Target sequence, calmodulin from Alveolata: MEKLKQSPAELLKIVQIKPIEQECLDRVFAYLIDKDPKKPEEHKKKIGEGDLMKVLTFLGQKPSKSEVKLIIWEVDDDLDGYVSKEEFQTMYKRCISDDTGLEPRKLFNLVQFLMYDKTFKGRVTVEETLQILYVRYGRERLDDEIKAIFGDDEKNGDGSEKEITYGEYVEKINKRALEEQKKIIQARMRGELKKQDNEDQ

Starting minibinder, 82 residues: MTAAELLEKIIETGKEFERTLDVEGAREIKRLLREWKKASFDTVIRDEMDLKDANDFIERVQLDLFRRIMDVLERKKKVEAQ

A model of the two together, with the target as the first chain:
């Protein structure tokens, strides 16, 4: 314990958000804080339960109040029931740097979709994802990342560009997250066995 | 700790939180839930269980525990308002 020097906060300091990503994050945050006019004045610049309920409902979801409160609670470090800009940025950094597969991703998945959905119309095309995916993964990974979101299927039968809703996006991302989580856990188990062998020597 | 041991500790911590109404109890449950989820997925993969069914079960348990936490937080608000 004492030999491990860092807090999670210290590790997050080295995570970089590219300028294009930050522009999208700022746009999404501004969108998310502006949906519930009934928010208390001291929380107007934070994401609240009413904001998320309205956005998720627009995106075709029907979450319970408890589910929306849970989304906030998972990223709300000071437990005031709202997500500040700082907590929003921290959540994003946690999720893009997560090597455990265990970070809560409900808010991240919503934010990521809205970063692609530049006009907030509730649907995303391949073309709309390209800038963010390229900046994050580079040219070499781009086709694989597009496939992870939109699938292997050909475009619509006539070659027209495929669109994906938030519900479809979340389904694909959750499936991928389980597969990646399996890989991470299996690698960790191999590391545990390797440490045990070294201790026996 | 095993998933079963972590769940038992979450229940114990929840009872203490319900008694004290101390917000740090909610923070501790949040940390324990993260560890429980990790241990639960380790078991699923070790035992080659259906990942979707396991994830659905884990989400239902997590939501149920959170609803209990919210009930305690609501009771705390009522006590403070008196």
């Amino acid at each position: 314990m004492e030999k491990l020097k860092q807090s999670p906060a210290e590790l997050l300091k080295i995570v970089q958000i590219k300028p294009i990503e930050q522009e999208c994050l700022d746009r999404v945050f501004a969108y998310l804080i502006d949906k519930d006019p009934k928010k208390p004045e001291e929380h107007k610049k934070k994401i609240g339960e009413g904001d998320l309920m309205k956005v998720l409902t627009f995106l075709g979801q029907k979450p319970s109040k408890s589910e929306v409160k849970l989304i906030i609670w998972e990223v709300d470090d000071d437990l005031d029931g709202y997500v500040s800009k700082e907590e929003f940025q921290t959540m994003y950094k946690r999720c893009i740097s997560d090597d455990t597969g265990l970070e809560p991703r409900k808010l991240f998945n919503l934010v990521q979709f809205l970063m692609y959905d530049k006009t907030f119309k509730g649907r995303v095309t391949v073309e709309e994802t390209l800038q963010i995916l390229y900046v994050r993964y580079g040219r070499e990974r781009l086709d694989d990342e597009i496939k992870a979101i939109f699938g292997d299927d050909e475009k619509n039968g006539d070659g027209s560009e495929k669109e994906i809703t938030y519900g479809e996006y979340v389904e694909k991302i959750n499936k991928r997250a389980l597969e990646e989580q399996k890989k991470i856990i299996q690698a960790r188990m191999r590391g545990e066995l390797k440490k045990q062998d070294n201790e026996d020597q | 700790m095993t998933a079963a041991e972590l769940l038992e500790k979450i229940i114990e911590t929840g009872k203490e939180f319900e008694r004290t109404l101390d917000v740090e109890g909610a923070r501790e449950i949040k940390r324990l839930l993260r560890e429980w989820k990790k241990a639960s997925f380790d078991t699923v993969i070790r035992d080659e269980m259906d990942l979707k069914d396991a994830n659905d079960f884990i989400e239902r348990v997590q939501l149920d525990l959170f609803r209990r936490i919210m009930d305690v937080l609501e009771r705390k608000k009522k006590v403070e308002a008196q």

The site on the target includes a helix bearing Trp73, loops around Leu79 and Leu102, and a helical stretch from Leu178 to Met189. The binder faces it with helices 2 and 3. All structures and effects on binding described here are computed, and none has been measured.

## Variant 1: D42L

Q: What follows when D42L replaces an aspartate in binder helix 2 with leucine?

A: The modelled interaction stays about the same, so the starting design remains the parent, the best design so far. Asp42 forms a salt bridge with target Arg188 and rests against Met189, whereas leucine only grazes Arg188. Binder Leu51 gains contact with target Leu178, which may offset the loss.

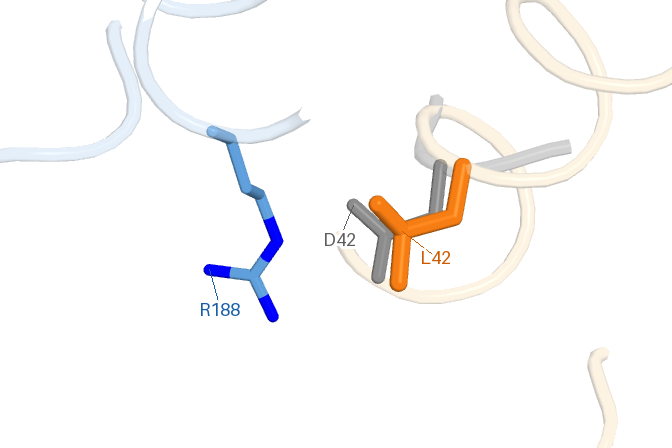
D42L beside target Arg188, with the old binder laid onto the new pose, the old side chain gray, the new one orange and the target blue. Throughout, dashed lines are the polar contacts of just the one model drawn; a bond that most other predictions lack is treated as absent in the text.

## Variant 2: K38M

Q: How does K38M, which removes a positive charge from helix 2, compare with the parent?

A: It is computed to be neutral and is not kept. Methionine lies against target Leu102 as lysine does, and binder Leu51 gains contact with target Leu178. Either flexible chain seems able to supply the nonpolar contact with Leu102.

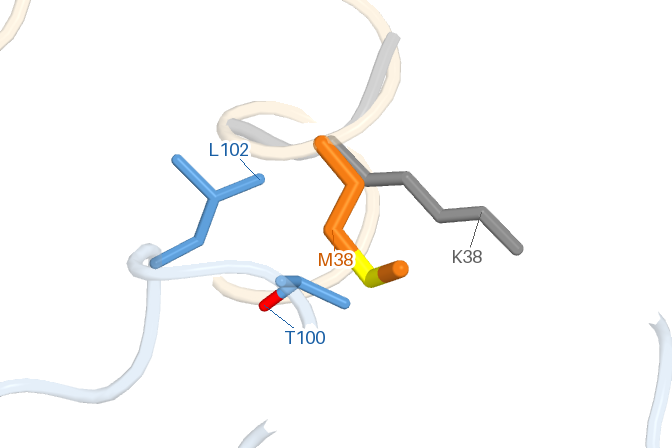
K38M near target Thr100 and Leu102, with the old binder laid onto the new pose.

## Variant 3: E74D

Q: Does shortening an acidic side chain in helix 3 with E74D matter?

A: The predicted interaction hardly changes, and the parent stays. Neither side chain holds a lasting contact with the target. Elsewhere, binder Glu48 picks up target Met189 while binder Phe41 loses target Gln181.

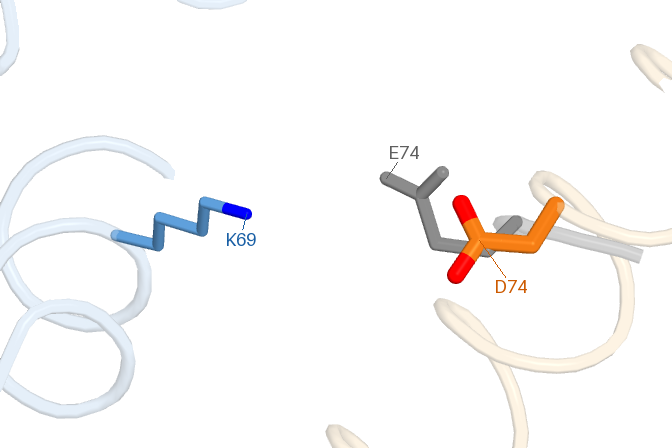
E74D shown with target Lys69.

## Variant 4: K38Y

Q: K38Y puts an aromatic ring in helix 2. What is the result?

A: The modelled interaction gets much stronger, and this variant becomes the parent. Tyr38 keeps lysine's contact with target Leu102 and adds both packing and a hydrogen bond with Glu103. Binder Phe41 also reaches target Thr100. Since methionine here makes no difference, the gain probably comes from tyrosine's ring and hydroxyl rather than from removing the charge.

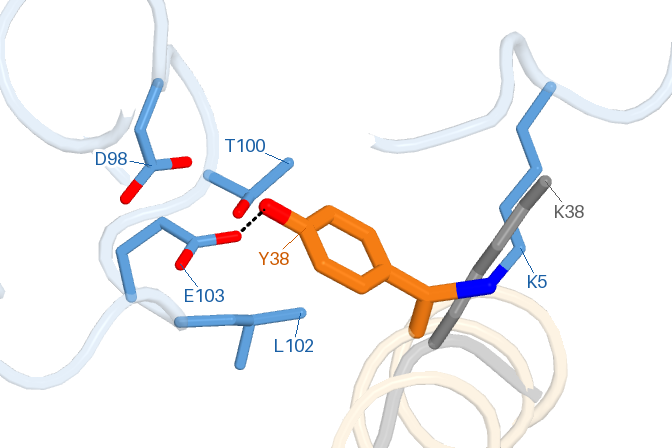
K38Y among target Lys5, Asp98, Thr100, Leu102 and Glu103, with the old binder laid onto the new pose.

## Variant 5: I45V

Q: What does trimming a carbon from a helix 2 side chain with I45V do?

A: It leaves predicted binding about level, and isoleucine stays. Ile45 sits against target Ile185, Arg188 and Met189, while the shorter valine reaches only Arg188. The extra packing appears to contribute little.

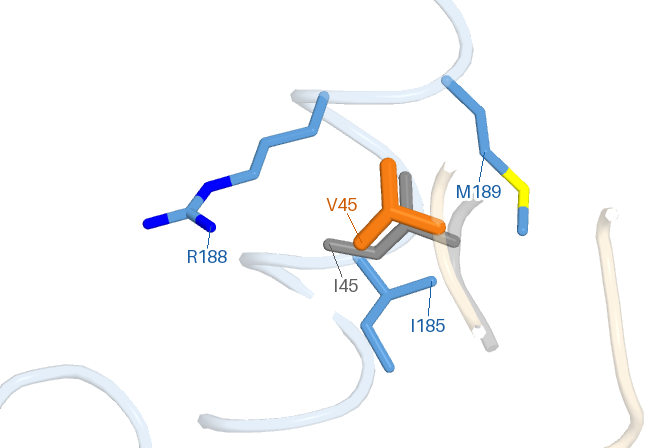
I45V facing target Ile185, Arg188 and Met189.

## Variant 6: D42W

Q: How does the design fare when D42W places tryptophan in helix 2?

A: The substitution is computed to be unfavorable and is dropped. In this parent, Asp42 only brushes target Leu4, Lys5 and Arg188. Tryptophan settles against target Ile184 and Arg188, but binder Phe41 loses target Thr100. Leucine is tolerated here in the starting design, so the larger ring may be disturbing neighbouring packing.

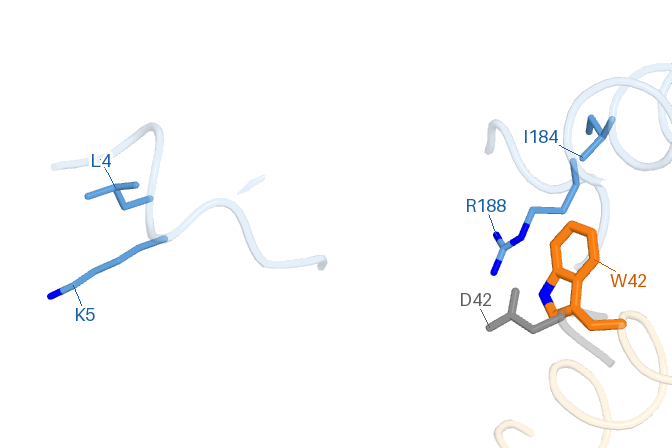
D42W with target Leu4, Lys5, Ile184 and Arg188.

## Variant 7: V23P

Q: What happens when V23P introduces proline into helix 2?

A: The modelled interaction gets weaker, so valine stays. Val23 rests on target Leu79, which proline scarcely reaches. Binder Arg27 loses its packing and backbone hydrogen bond with target Asp78, and binder Arg34 loses its packing with target Arg94, although binder Gln62 gains a hydrogen bond to target Glu74. Proline lacks a backbone amide hydrogen and may alter how the helix sits.

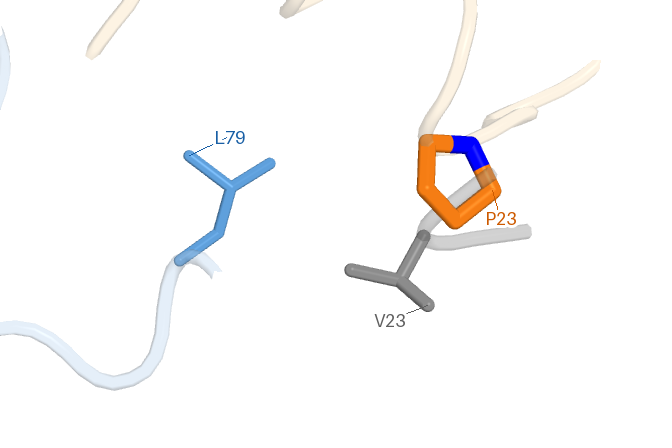
V23P next to target Leu79.

## Variant 8: M70L

Q: M70L exchanges one hydrophobic residue for another in helix 3. How does it compare?

A: It is computed to be unfavorable, and the parent is retained. Binder Met70 lies against target Trp73, but leucine finds no stable contact, probably because its branched chain has less reach. A new contact between binder Tyr38 and target Pro8 does not make up the difference.

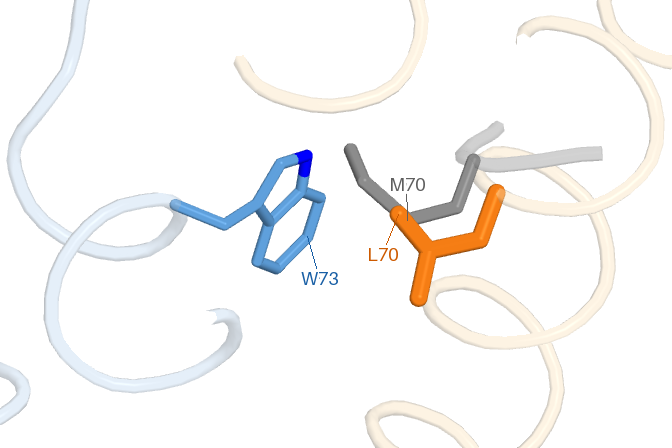
M70L near target Trp73.

## Variant 9: R34A

Q: What is the effect of R34A, which cuts a helix 2 arginine back to a methyl group?

A: The modelled interaction becomes much weaker, and arginine stays. Arg34 forms a salt bridge with target Glu103 and lies against Pro8 and Arg94, despite the latter's like charge. Alanine keeps none of this. Binder Lys37 also loses its hydrogen bond to the target Leu102 backbone, while binder Gln62 gains one to target Glu74. Arginine's contacts seem to outweigh any repulsion.

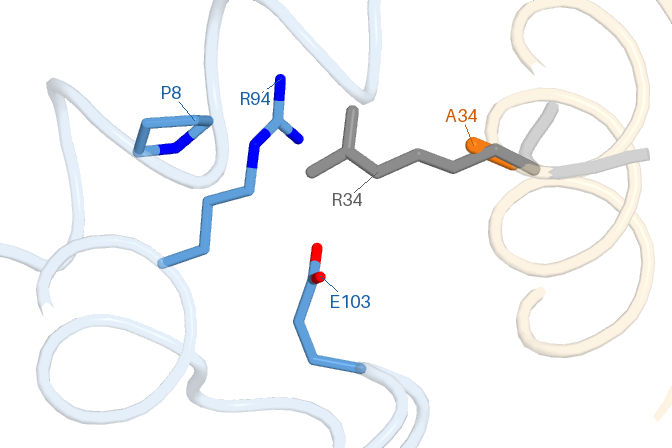
R34A with target Pro8, Arg94 and Glu103.

## Variant 10: Q62I

Q: Does Q62I, a polar-to-hydrophobic substitution in helix 3, make a difference?

A: Essentially none is predicted, and it is not carried forward. Glutamine skims target Trp73, and isoleucine only skims Trp73 and Glu74, so it probably buries little surface. Binder Arg34 stops packing against target Arg94 at no evident cost.

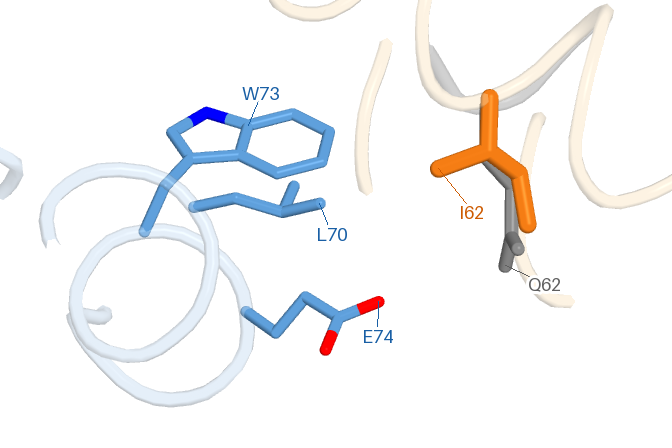
Q62I near target Leu70, Trp73 and Glu74.

## Variant 11: I69M

Q: I69M gives helix 3 a longer, unbranched side chain. What follows?

A: The substitution is computed to be favorable and joins K38Y in the new parent. Both isoleucine and methionine contact target Trp73, and binder Arg27 loses its packing with target Asp78, so the contacts alone do not explain the gain. A flexible, sulfur-containing chain may fit the indole ring more closely.

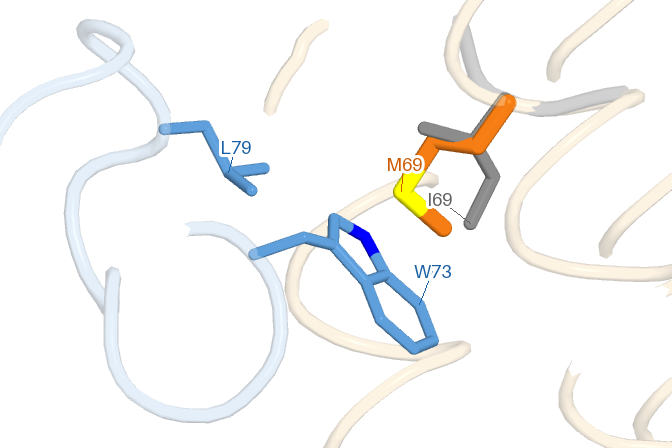
I69M beside target Trp73 and Leu79.

## Variant 12: R34K

Q: How does R34K, which swaps one basic residue for another in helix 2, turn out?

A: It is computed to be strongly unfavorable and is discarded. Lysine keeps the salt bridge with target Glu103 but lies against Leu102 instead of Arg94, and the binder shifts. Binder Tyr38 loses its hold on Glu103, while binder Lys37 loses its bond to the Leu102 backbone and nears the like-charged target Lys106. New contacts from binder Arg27 and Phe41 to target Asp77 and Leu178, respectively, do not compensate. With alanine also unfavorable, arginine's reach and flat guanidinium group appear to matter beyond charge.

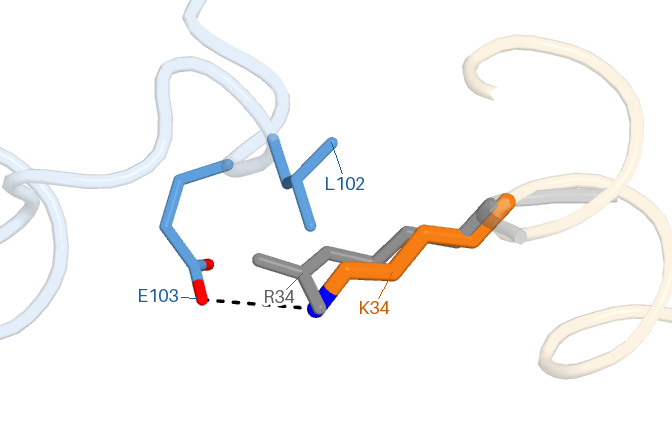
R34K by target Leu102 and Glu103, with the old binder laid onto the new pose.

## Variant 13: L63K

Q: What does adding a positive charge to helix 3 with L63K do?

A: The modelled interaction holds steady, and the parent stays. Leu63 only grazes target Leu70 in this parent, and lysine makes no lasting contact, suggesting a peripheral position. Binder Arg27 gains a hydrogen bond to the target Asp77 backbone.

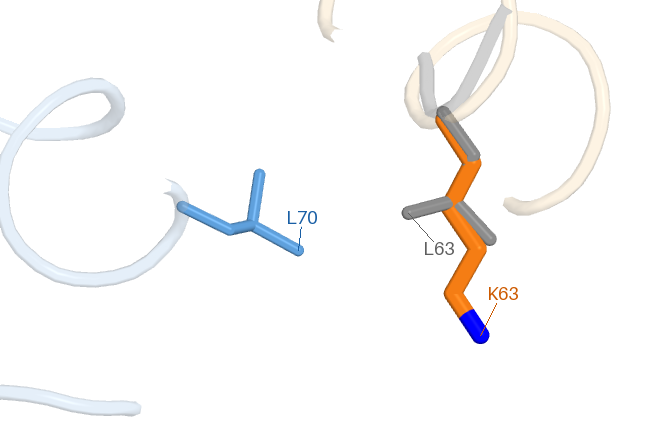
L63K near target Leu70.

## Variant 14: I45E

Q: I45E makes a hydrophobic position in helix 2 acidic. What is the outcome?

A: The computed effect is neutral, so isoleucine is retained. Ile45 contacts target Ile185 and Arg188, whereas glutamate gives up Ile185, stays against Arg188 and forms a salt bridge with it. Binder Arg27 again bonds to the target Asp77 backbone. Together with I45V, this suggests a tolerant position.

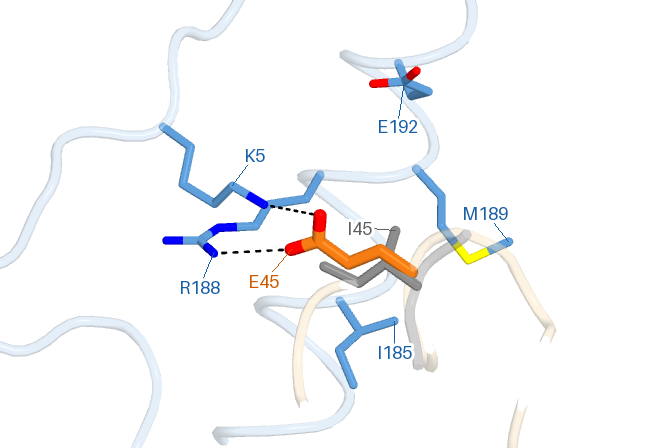
I45E with target Lys5, Ile185, Arg188, Met189 and Glu192.

## Variant 15: A26I

Q: What comes of enlarging a small helix 2 residue with A26I?

A: The modelled interaction gets far weaker, and alanine stays. Ala26 hardly reaches target Leu79. Isoleucine presses against it, but binder Met69 loses target Trp73. The added bulk may prop the binder away from the more valuable contact.

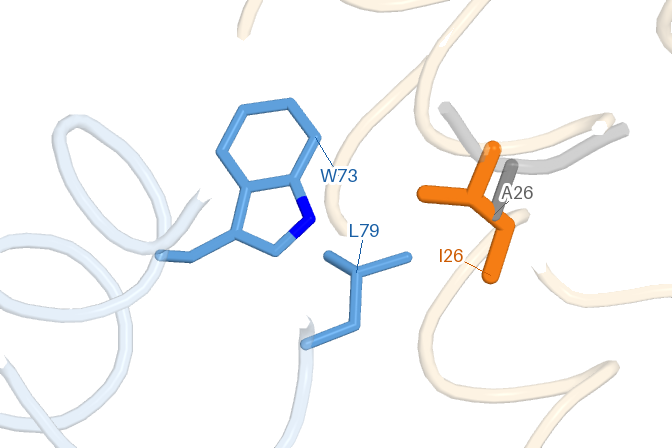
A26I near target Trp73 and Leu79.

## Variant 16: D47G

Q: How does D47G, in the loop between binder helices 2 and 3, compare with the parent?

A: The modelled interaction gets stronger, and the substitution is kept. Asp47 has no stable target contact, and glycine just brushes target Met189. Binder Val44 takes over from Ile45 in contacting target Ile185. These small changes do not clearly explain the gain, though glycine's backbone freedom may let the loop settle differently.

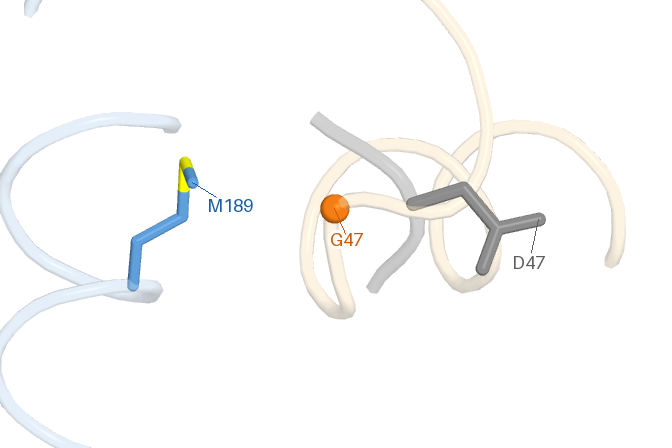
D47G beside target Met189.

## The resulting design

The best design carries K38Y, I69M and D47G, and its modelled interaction is much stronger than that of the starting design.

Final sequence: MTAAELLEKIIETGKEFERTLDVEGAREIKRLLREWKYASFDTVIRGEMDLKDANDFIERVQLDLFRRMMDVLERKKKVEAQ

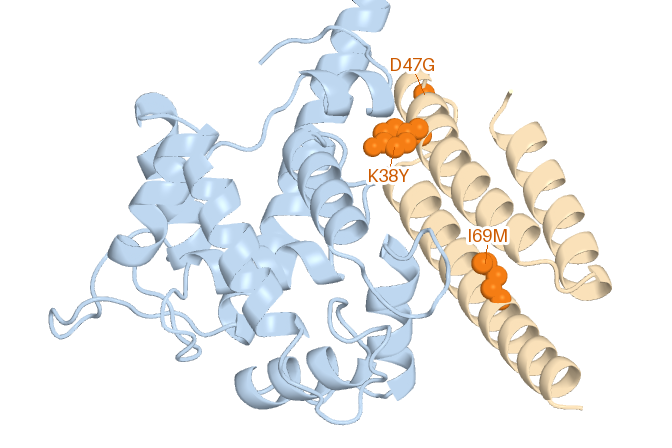
The whole final complex, with the target pale blue, the binder pale orange and the side chains that differ from the start as orange spheres.

## What the target wants

The predictions favor a binder that holds the target's Leu102 and Glu103 loop from helix 2. Tyrosine at binder position 38 supplies a ring and a hydrogen bond, arginine at 34 forms a salt bridge, and Lys37 bonds to the backbone. Binder Phe41 links this loop to target Gln181 and Ile185, where binder Val44 and Leu51 add nonpolar packing and Asn55 adds a hydrogen bond. Glycine is favored over aspartate at binder loop position 47.

Around target Trp73, the predictions favor flexible methionines at binder positions 69 and 70, alongside the hydrophobic Leu33 and Phe66. Binder Arg27 and Lys30 donate hydrogen bonds to the nearby target backbone.

Binder positions 45, 62, 63 and 74 tolerate the substitutions tried. The predictions argue against alanine or even lysine at 34, isoleucine at 26, proline at 23, tryptophan at 42 and leucine at 70. Added bulk can make a new contact while costing an existing one, so each substitution is best judged across the whole interface.